The target was topoisomerase II from Gammaproteobacteria.

Target sequence: MTTLRIRLELSPAQCLAYYRGVKQAVVARAEDGRTVRFPASELRRFVTPAGVHGSFELRYDDNNKLVSLRRLA

Starting minibinder sequence: MSKLEEAFELFLDEIIEILDKDFGGKLSKEEKEYMKDQFRDAFKAAAKGDSKEEVLEFVDFMMFYLEIEGLFSSRLDKAFKSFKKKLKKLQ

Structure prediction before any mutation:
Amino acid sequence: MTTLRIRLELSPAQCLAYYRGVKQAVVARAEDGRTVRFPASELRRFVTPAGVHGSFELRYDDNNKLVSLRRLA
Amino acid sequence: MSKLEEAFELFLDEIIEILDKDFGGKLSKEEKEYMKDQFRDAFKAAAKGDSKEEVLEFVDFMMFYLEIEGLFSSRLDKAFKSFKKKLKKLQ
């Protein structure tokens, strides 16, 4: 089980790109420098009128499959 | 206030009235005011670059946001379509 932390600053336009199917995956930089990629559908519950903003925790299993995404702050 | 900002404020008021009518039991007065404030601030950011396309994309985002919140109706759909037509005609 691997735990990574990311900060997301997605504008409304960036969020809409996922809604329209233009972008299928979110690509972000973890605090440890690793690049992470996960399905954009995982962000749906965090969308606000201003887009998606905050710090998030990603957990991956031993096969590098995303187990959970949760908001930290 | 610019013509664009004035038009958007009227649109926000219209959206809130429709939400009240179609979903009155789901949103408190405080939640409606918060939503208005957040949309207004984000709209100003979208409008800053003088790109009509960016403003229209933001309006599409508003529709998407309301859809995922379960706050979408035929009256809202008509209001969004009308406002987008108005935006396309602004100089």

Every structure and effect described here was computed, and none comes from a binding measurement.

Q38F+F39L+A42E was strongly disfavored by the calculation. In the starting design, Q38 and F39 on binder helix 2 rested against P49 in a target loop, while A42 grazed target P12, P49 and A50. The mutant had no reliable binding pose. A bulky ring at 38, a lost ring at 39 or a charge near nonpolar surface at 42 could each have been responsible. The starting design remained the working design.

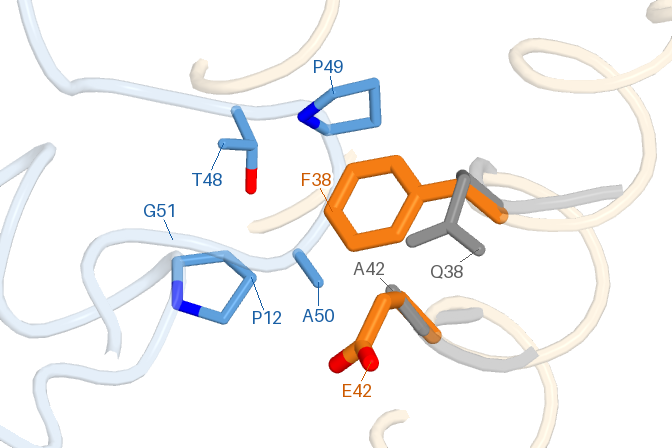
Q38F and A42E laid onto the earlier pose near target P12 and T48 to G51, with old side chains gray, new ones orange and target residues blue. Dashes in these pictures mark polar contacts in a single prediction; only those that persist from model to model count as bonds in the text.

A42N was predicted to bind more tightly and became the working design. Like alanine, the asparagine only brushed target P12, P49 and A50, but binder Y34 now settled against target P49. The benefit may have come from a small shift in how helix 2 met the loop, since the contacts at 42 did not explain it.

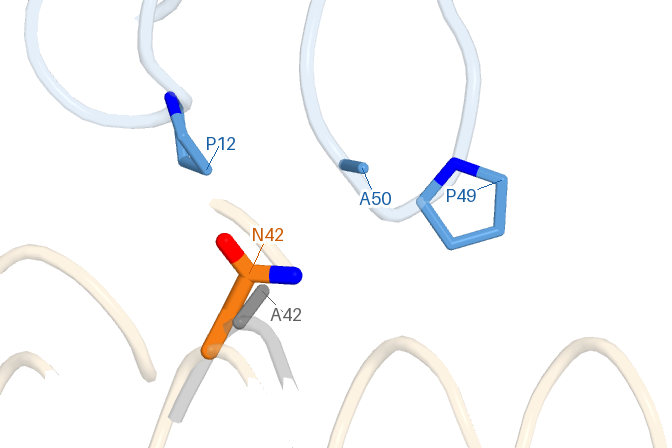
A42N with target P12, P49 and A50.

For Y34Q+M35Q+Y65F, the calculation predicted much weaker binding, and the mutant was dropped. Binder Y34 had lain against target P49, M35 had skimmed the same proline, and Y65 on helix 3 had covered target V47, T48 and P49. No dependable pose remained. The glutamines may have made the surroundings of the proline too polar, though the loss of the Y65 hydroxyl could also have mattered.

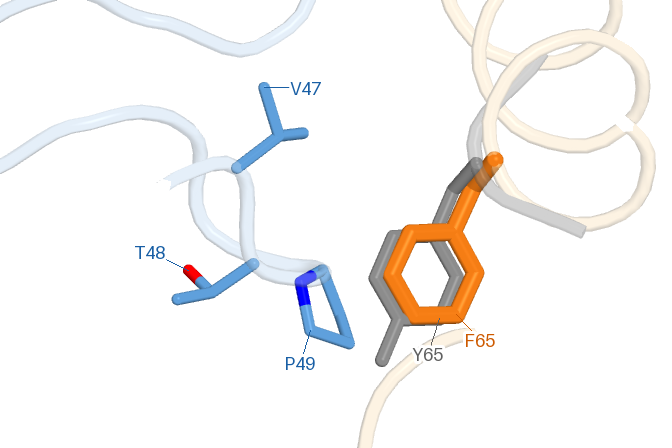
Y65F with target V47, T48 and P49.

N42W+D60I+I68Q was predicted to weaken binding greatly and was not kept. Binder D60 had formed a salt bridge with target R20, which isoleucine cannot make, and I68 had given target R44 and V47 a nonpolar partner. Tryptophan also added considerable bulk at 42, beside the target loop. The complex could not be modelled with confidence, so these effects could not be separated.

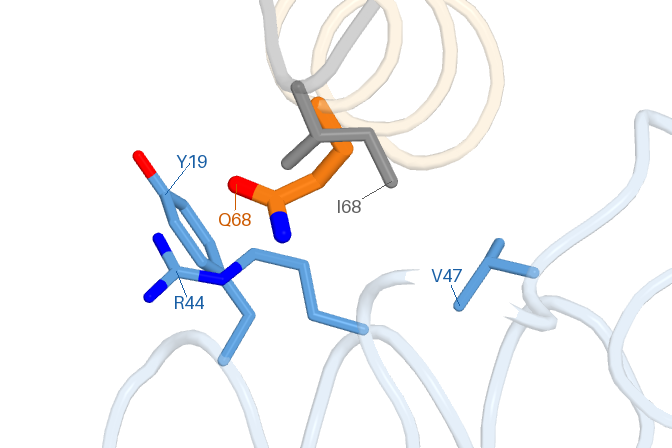
I68Q laid onto the earlier pose, with target Y19, R44 and V47.

F23V, a single mutation in a binder loop, was heavily disfavored by the calculation and was discarded. F23 had no persistent contact with the target, yet the mutant lacked a trustworthy pose. Interface contacts did not account for this. The large ring may have helped hold the binder's own helices in place.

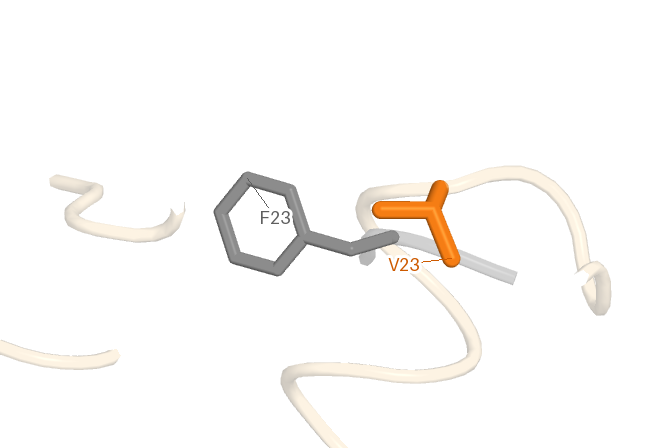
F23V, with no target residue close enough to be drawn.

The mutant F64H+Y65W+E67M, all on helix 3, was predicted to bind more weakly. Binder F64 had reached target L16, Y19 and V47, whereas the more polar histidine met only Y19. M67 gave up the hydrogen bond from E67 to target Y19, and binder I68 lost touch with target V47. There were gains too: W65 kept the tyrosine's contacts and added a hydrogen bond to the backbone of target V47, binder E57 and D60 met target L16, and binder F61 met target Y19. These apparently did not offset the losses, and the working design stayed as it was.

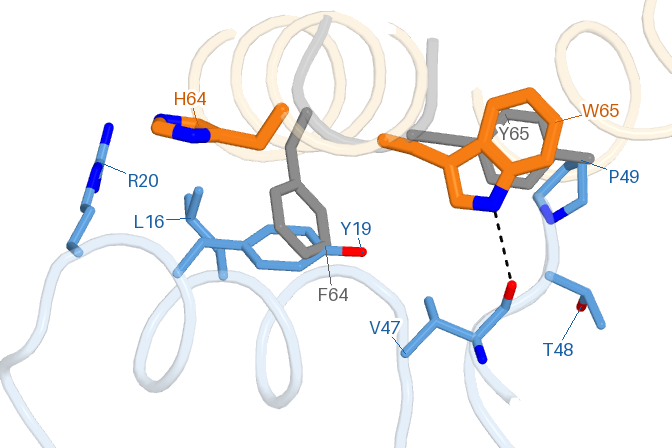
Y65W and F64H with target L16, Y19, R20, V47, T48 and P49.

Q38G left predicted binding essentially unchanged and was not adopted. Glycine only grazed target P49, where the glutamine had rested, while binder N42 came into fuller contact with target A50. The glutamine side chain therefore seemed dispensable.

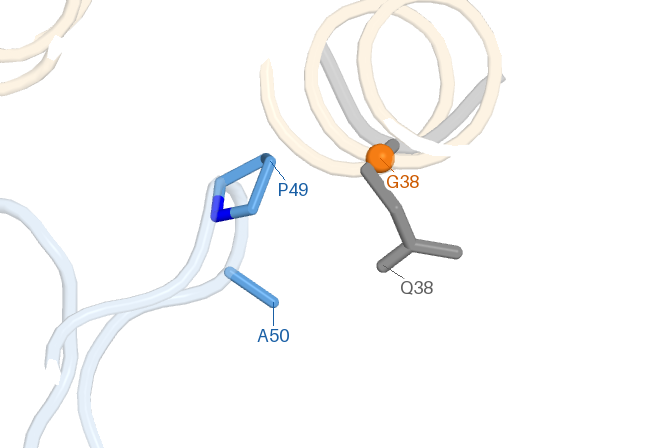
Q38G with target P49 and A50.

With F39M, binding was predicted to weaken, so F39 was retained. The phenylalanine had sat against target P49, and methionine hardly reached it. A flat aromatic ring makes a good partner for a proline ring, and this single mutation suggested that a flexible nonpolar chain was not an adequate substitute.

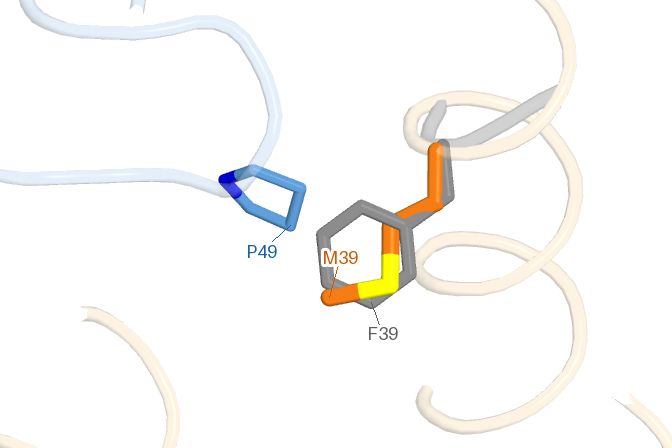
F39M with target P49.

F39G+Y65K+E67V was predicted to bind far more weakly and was set aside. It removed the aromatic rings of binder F39 and Y65 from target P49, put a charge beside target V47, and eliminated the group that had hydrogen-bonded to target Y19. No credible pose was found. The result agreed with F39M, although no single mutation could be blamed.

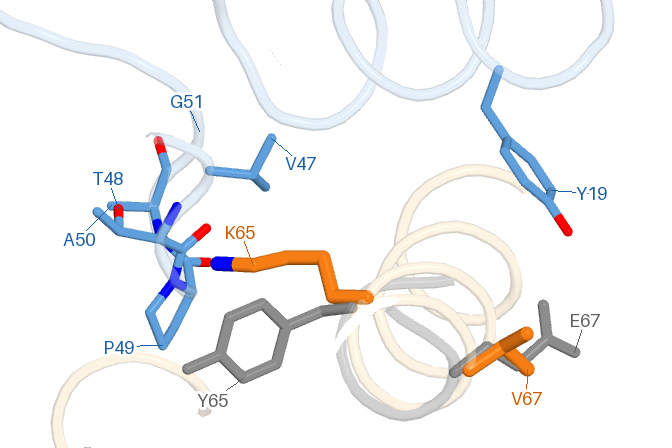
Y65K and E67V laid onto the earlier pose, with target Y19 and V47 to G51.

The calculation on F58W+D60V+F61V strongly disfavored the mutant, which was not carried forward. Binder F58 had leaned on target P12, D60 had paired with target R20, and F61 had spanned target P12, C15, V47 and P49. The new pose was too uncertain to interpret. Valine at 61 was probably too short to bridge the target's helix and loop, but the lost salt bridge and the larger ring at 58 were also possible causes.

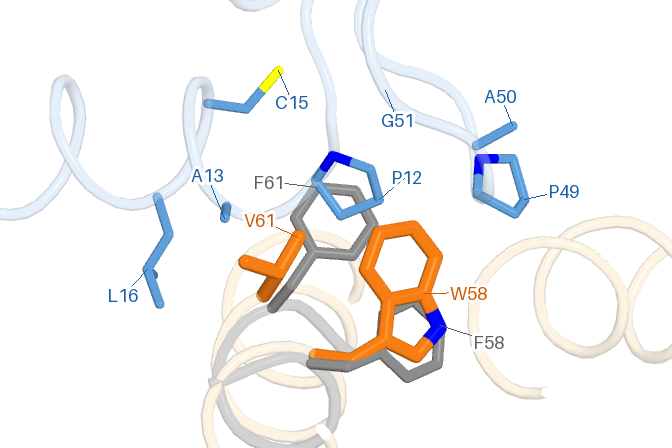
F61V and F58W laid onto the earlier pose, with target P12, A13, C15, L16 and P49 to G51.

F39L+E57Y+E67I was predicted to weaken binding sharply, leaving the working design unchanged. Binder E57 had only skimmed target A13 and L16, and the lack of a reliable pose left it unclear whether tyrosine fitted there. The other mutations again removed the ring on target P49 and the hydrogen bond to target Y19, either of which might have been costly.

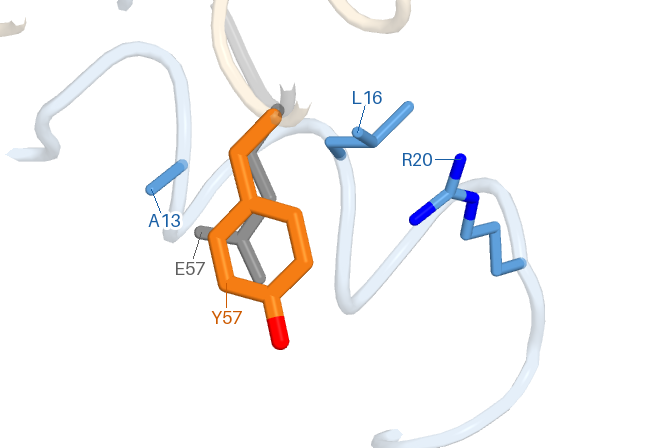
E57Y laid onto the earlier pose, with target A13, L16 and R20.

I18L+Q38G+F64M was favored by the calculation, and all three mutations entered the working design. Binder M64 kept the phenylalanine's contacts with target L16 and Y19 and exchanged V47 for C15. Binder I68 likewise moved from target V47 to Y19, and N42 closed on target A50 as G38 eased away from P49. Position 18, on helix 1, made no steady target contact before or after. Because Q38G alone had been neutral, a plausible explanation was that flexible, nonpolar methionine fitted the target helix better, though I18L or the combination could have contributed.

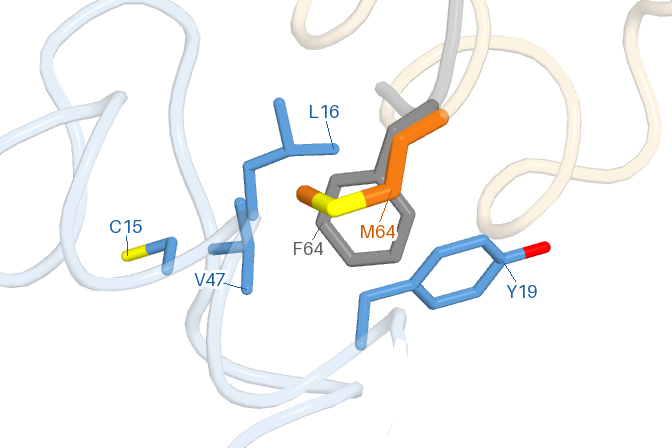
F64M with target C15, L16, Y19 and V47.

K21E+E53K+F58Y was predicted to strengthen binding and became the working design. Binder Y58 still rested on target P12, as phenylalanine had, and it added a hydrogen bond to the backbone of target P49. That was the most visible explanation, since a hydroxyl can satisfy a backbone group without sacrificing the ring's packing. The charge reversals at binder 21 and 53 made no lasting target contacts, but their share was not tested separately.

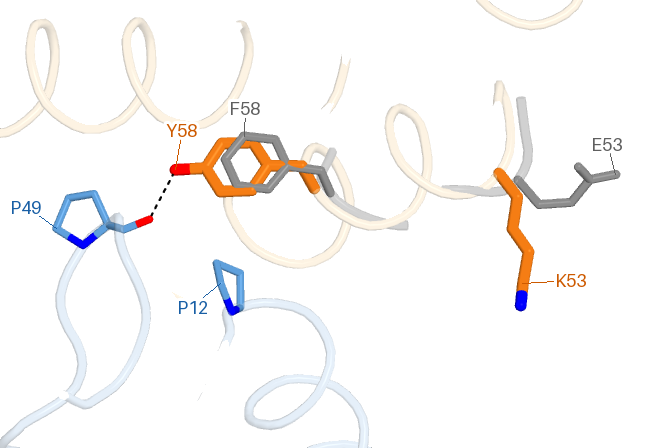
F58Y and E53K with target P12 and P49.

E5Q made no appreciable difference to predicted binding, and E5 was retained. Neither side chain at this helix 1 position engaged the target, consistent with its charge mattering little.

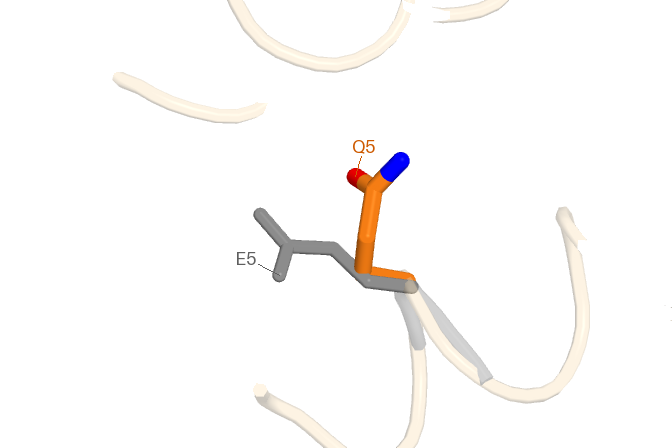
E5Q, with no target residue close enough to be drawn.

For I16V+E54L+E67D, binding was predicted to be weaker, and the mutant was not kept. Binder positions 16 and 54 made no steady target contact in either form, and the shorter D67 still hydrogen-bonded to target Y19. Binder Y34, however, lost its contact with target P49. Changes within the binder, or the shorter reach at 67, may have shifted its seating.

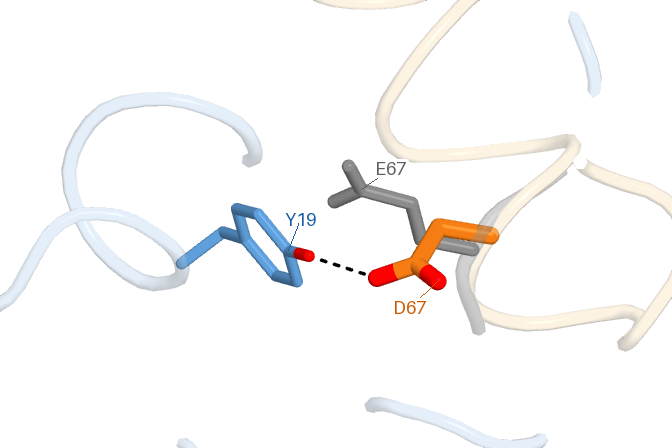
E67D with target Y19.

V55T+L76M+D77K, on helices 3 and 4, was disfavored by the calculation and was dropped. None of these binder positions engaged the target before or after, yet the contact between binder Y34 and target P49 disappeared again. An indirect effect through the binder's fold was possible, but the contacts did not show how it arose.

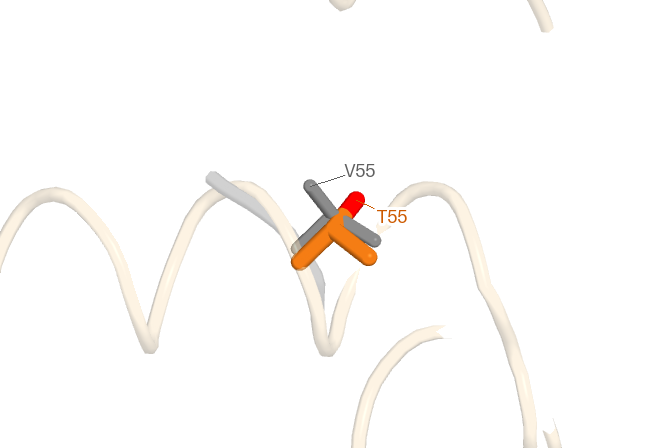
V55T, with no target residue close enough to be drawn.

N42F+Y65N+E67F was predicted to bind much more weakly and was not adopted. Binder N42 had fitted against target A50, Y65 had covered target V47 to P49, and E67 had hydrogen-bonded to target Y19. The mutant gave no reliable pose, and its new rings at 42 and 67 apparently could not make up for the interactions removed.

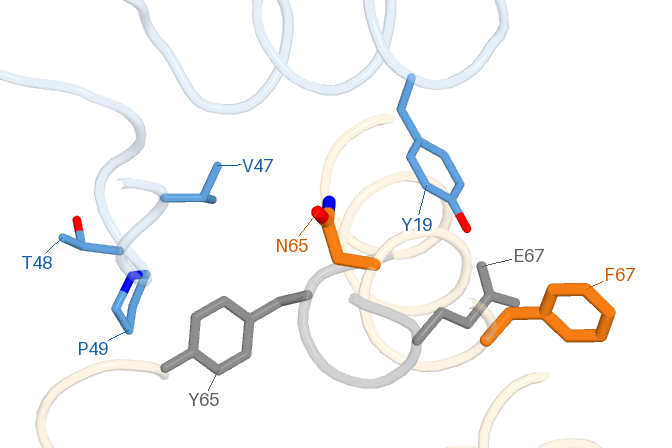
Y65N and E67F laid onto the earlier pose, with target Y19, V47, T48 and P49.

The best design overall carried I18L+K21E+Q38G+A42N+E53K+F58Y+F64M. It was predicted to bind far more tightly than the starting design, with a confidently modelled interface.

Final sequence: MSKLEEAFELFLDEIIELLDEDFGGKLSKEEKEYMKDGFRDNFKAAAKGDSKKEVLEYVDFMMMYLEIEGLFSSRLDKAFKSFKKKLKKLQ

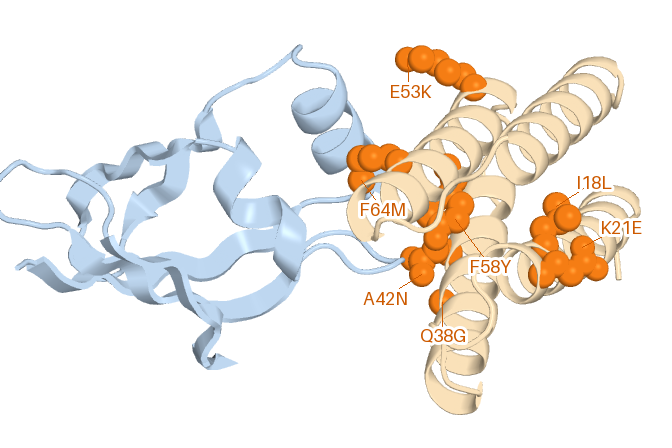
The final complex, with the target pale blue, the binder pale orange and side chains that differ from the start as orange spheres.

Overall, the predictions favored surrounding target P49 with aromatic side chains from binder Y34, F39, Y58, F61 and Y65, with the clearest single-mutation evidence at F39. F61 bridged the target's helix and loop, while Y58 combined contact at target P12 with a backbone hydrogen bond at P49. Along the target helix, the favored design placed flexible, nonpolar M64 against C15, L16 and Y19, and nonpolar I68 against Y19 and R44. Binder D60 supplied an acid for target R20, and E67 a hydrogen-bond partner for target Y19. Near target A50, asparagine was favored at binder 42, and position 38 needed no side chain.

The predictions argued against replacing the ring at binder 39 or shrinking F23, even though the latter lay outside the interface. Mutants that put bulk or charge at 42, or changed D60, F61, Y65, E67 or I68, were also disfavored, although those mutations were only ever tested in combinations.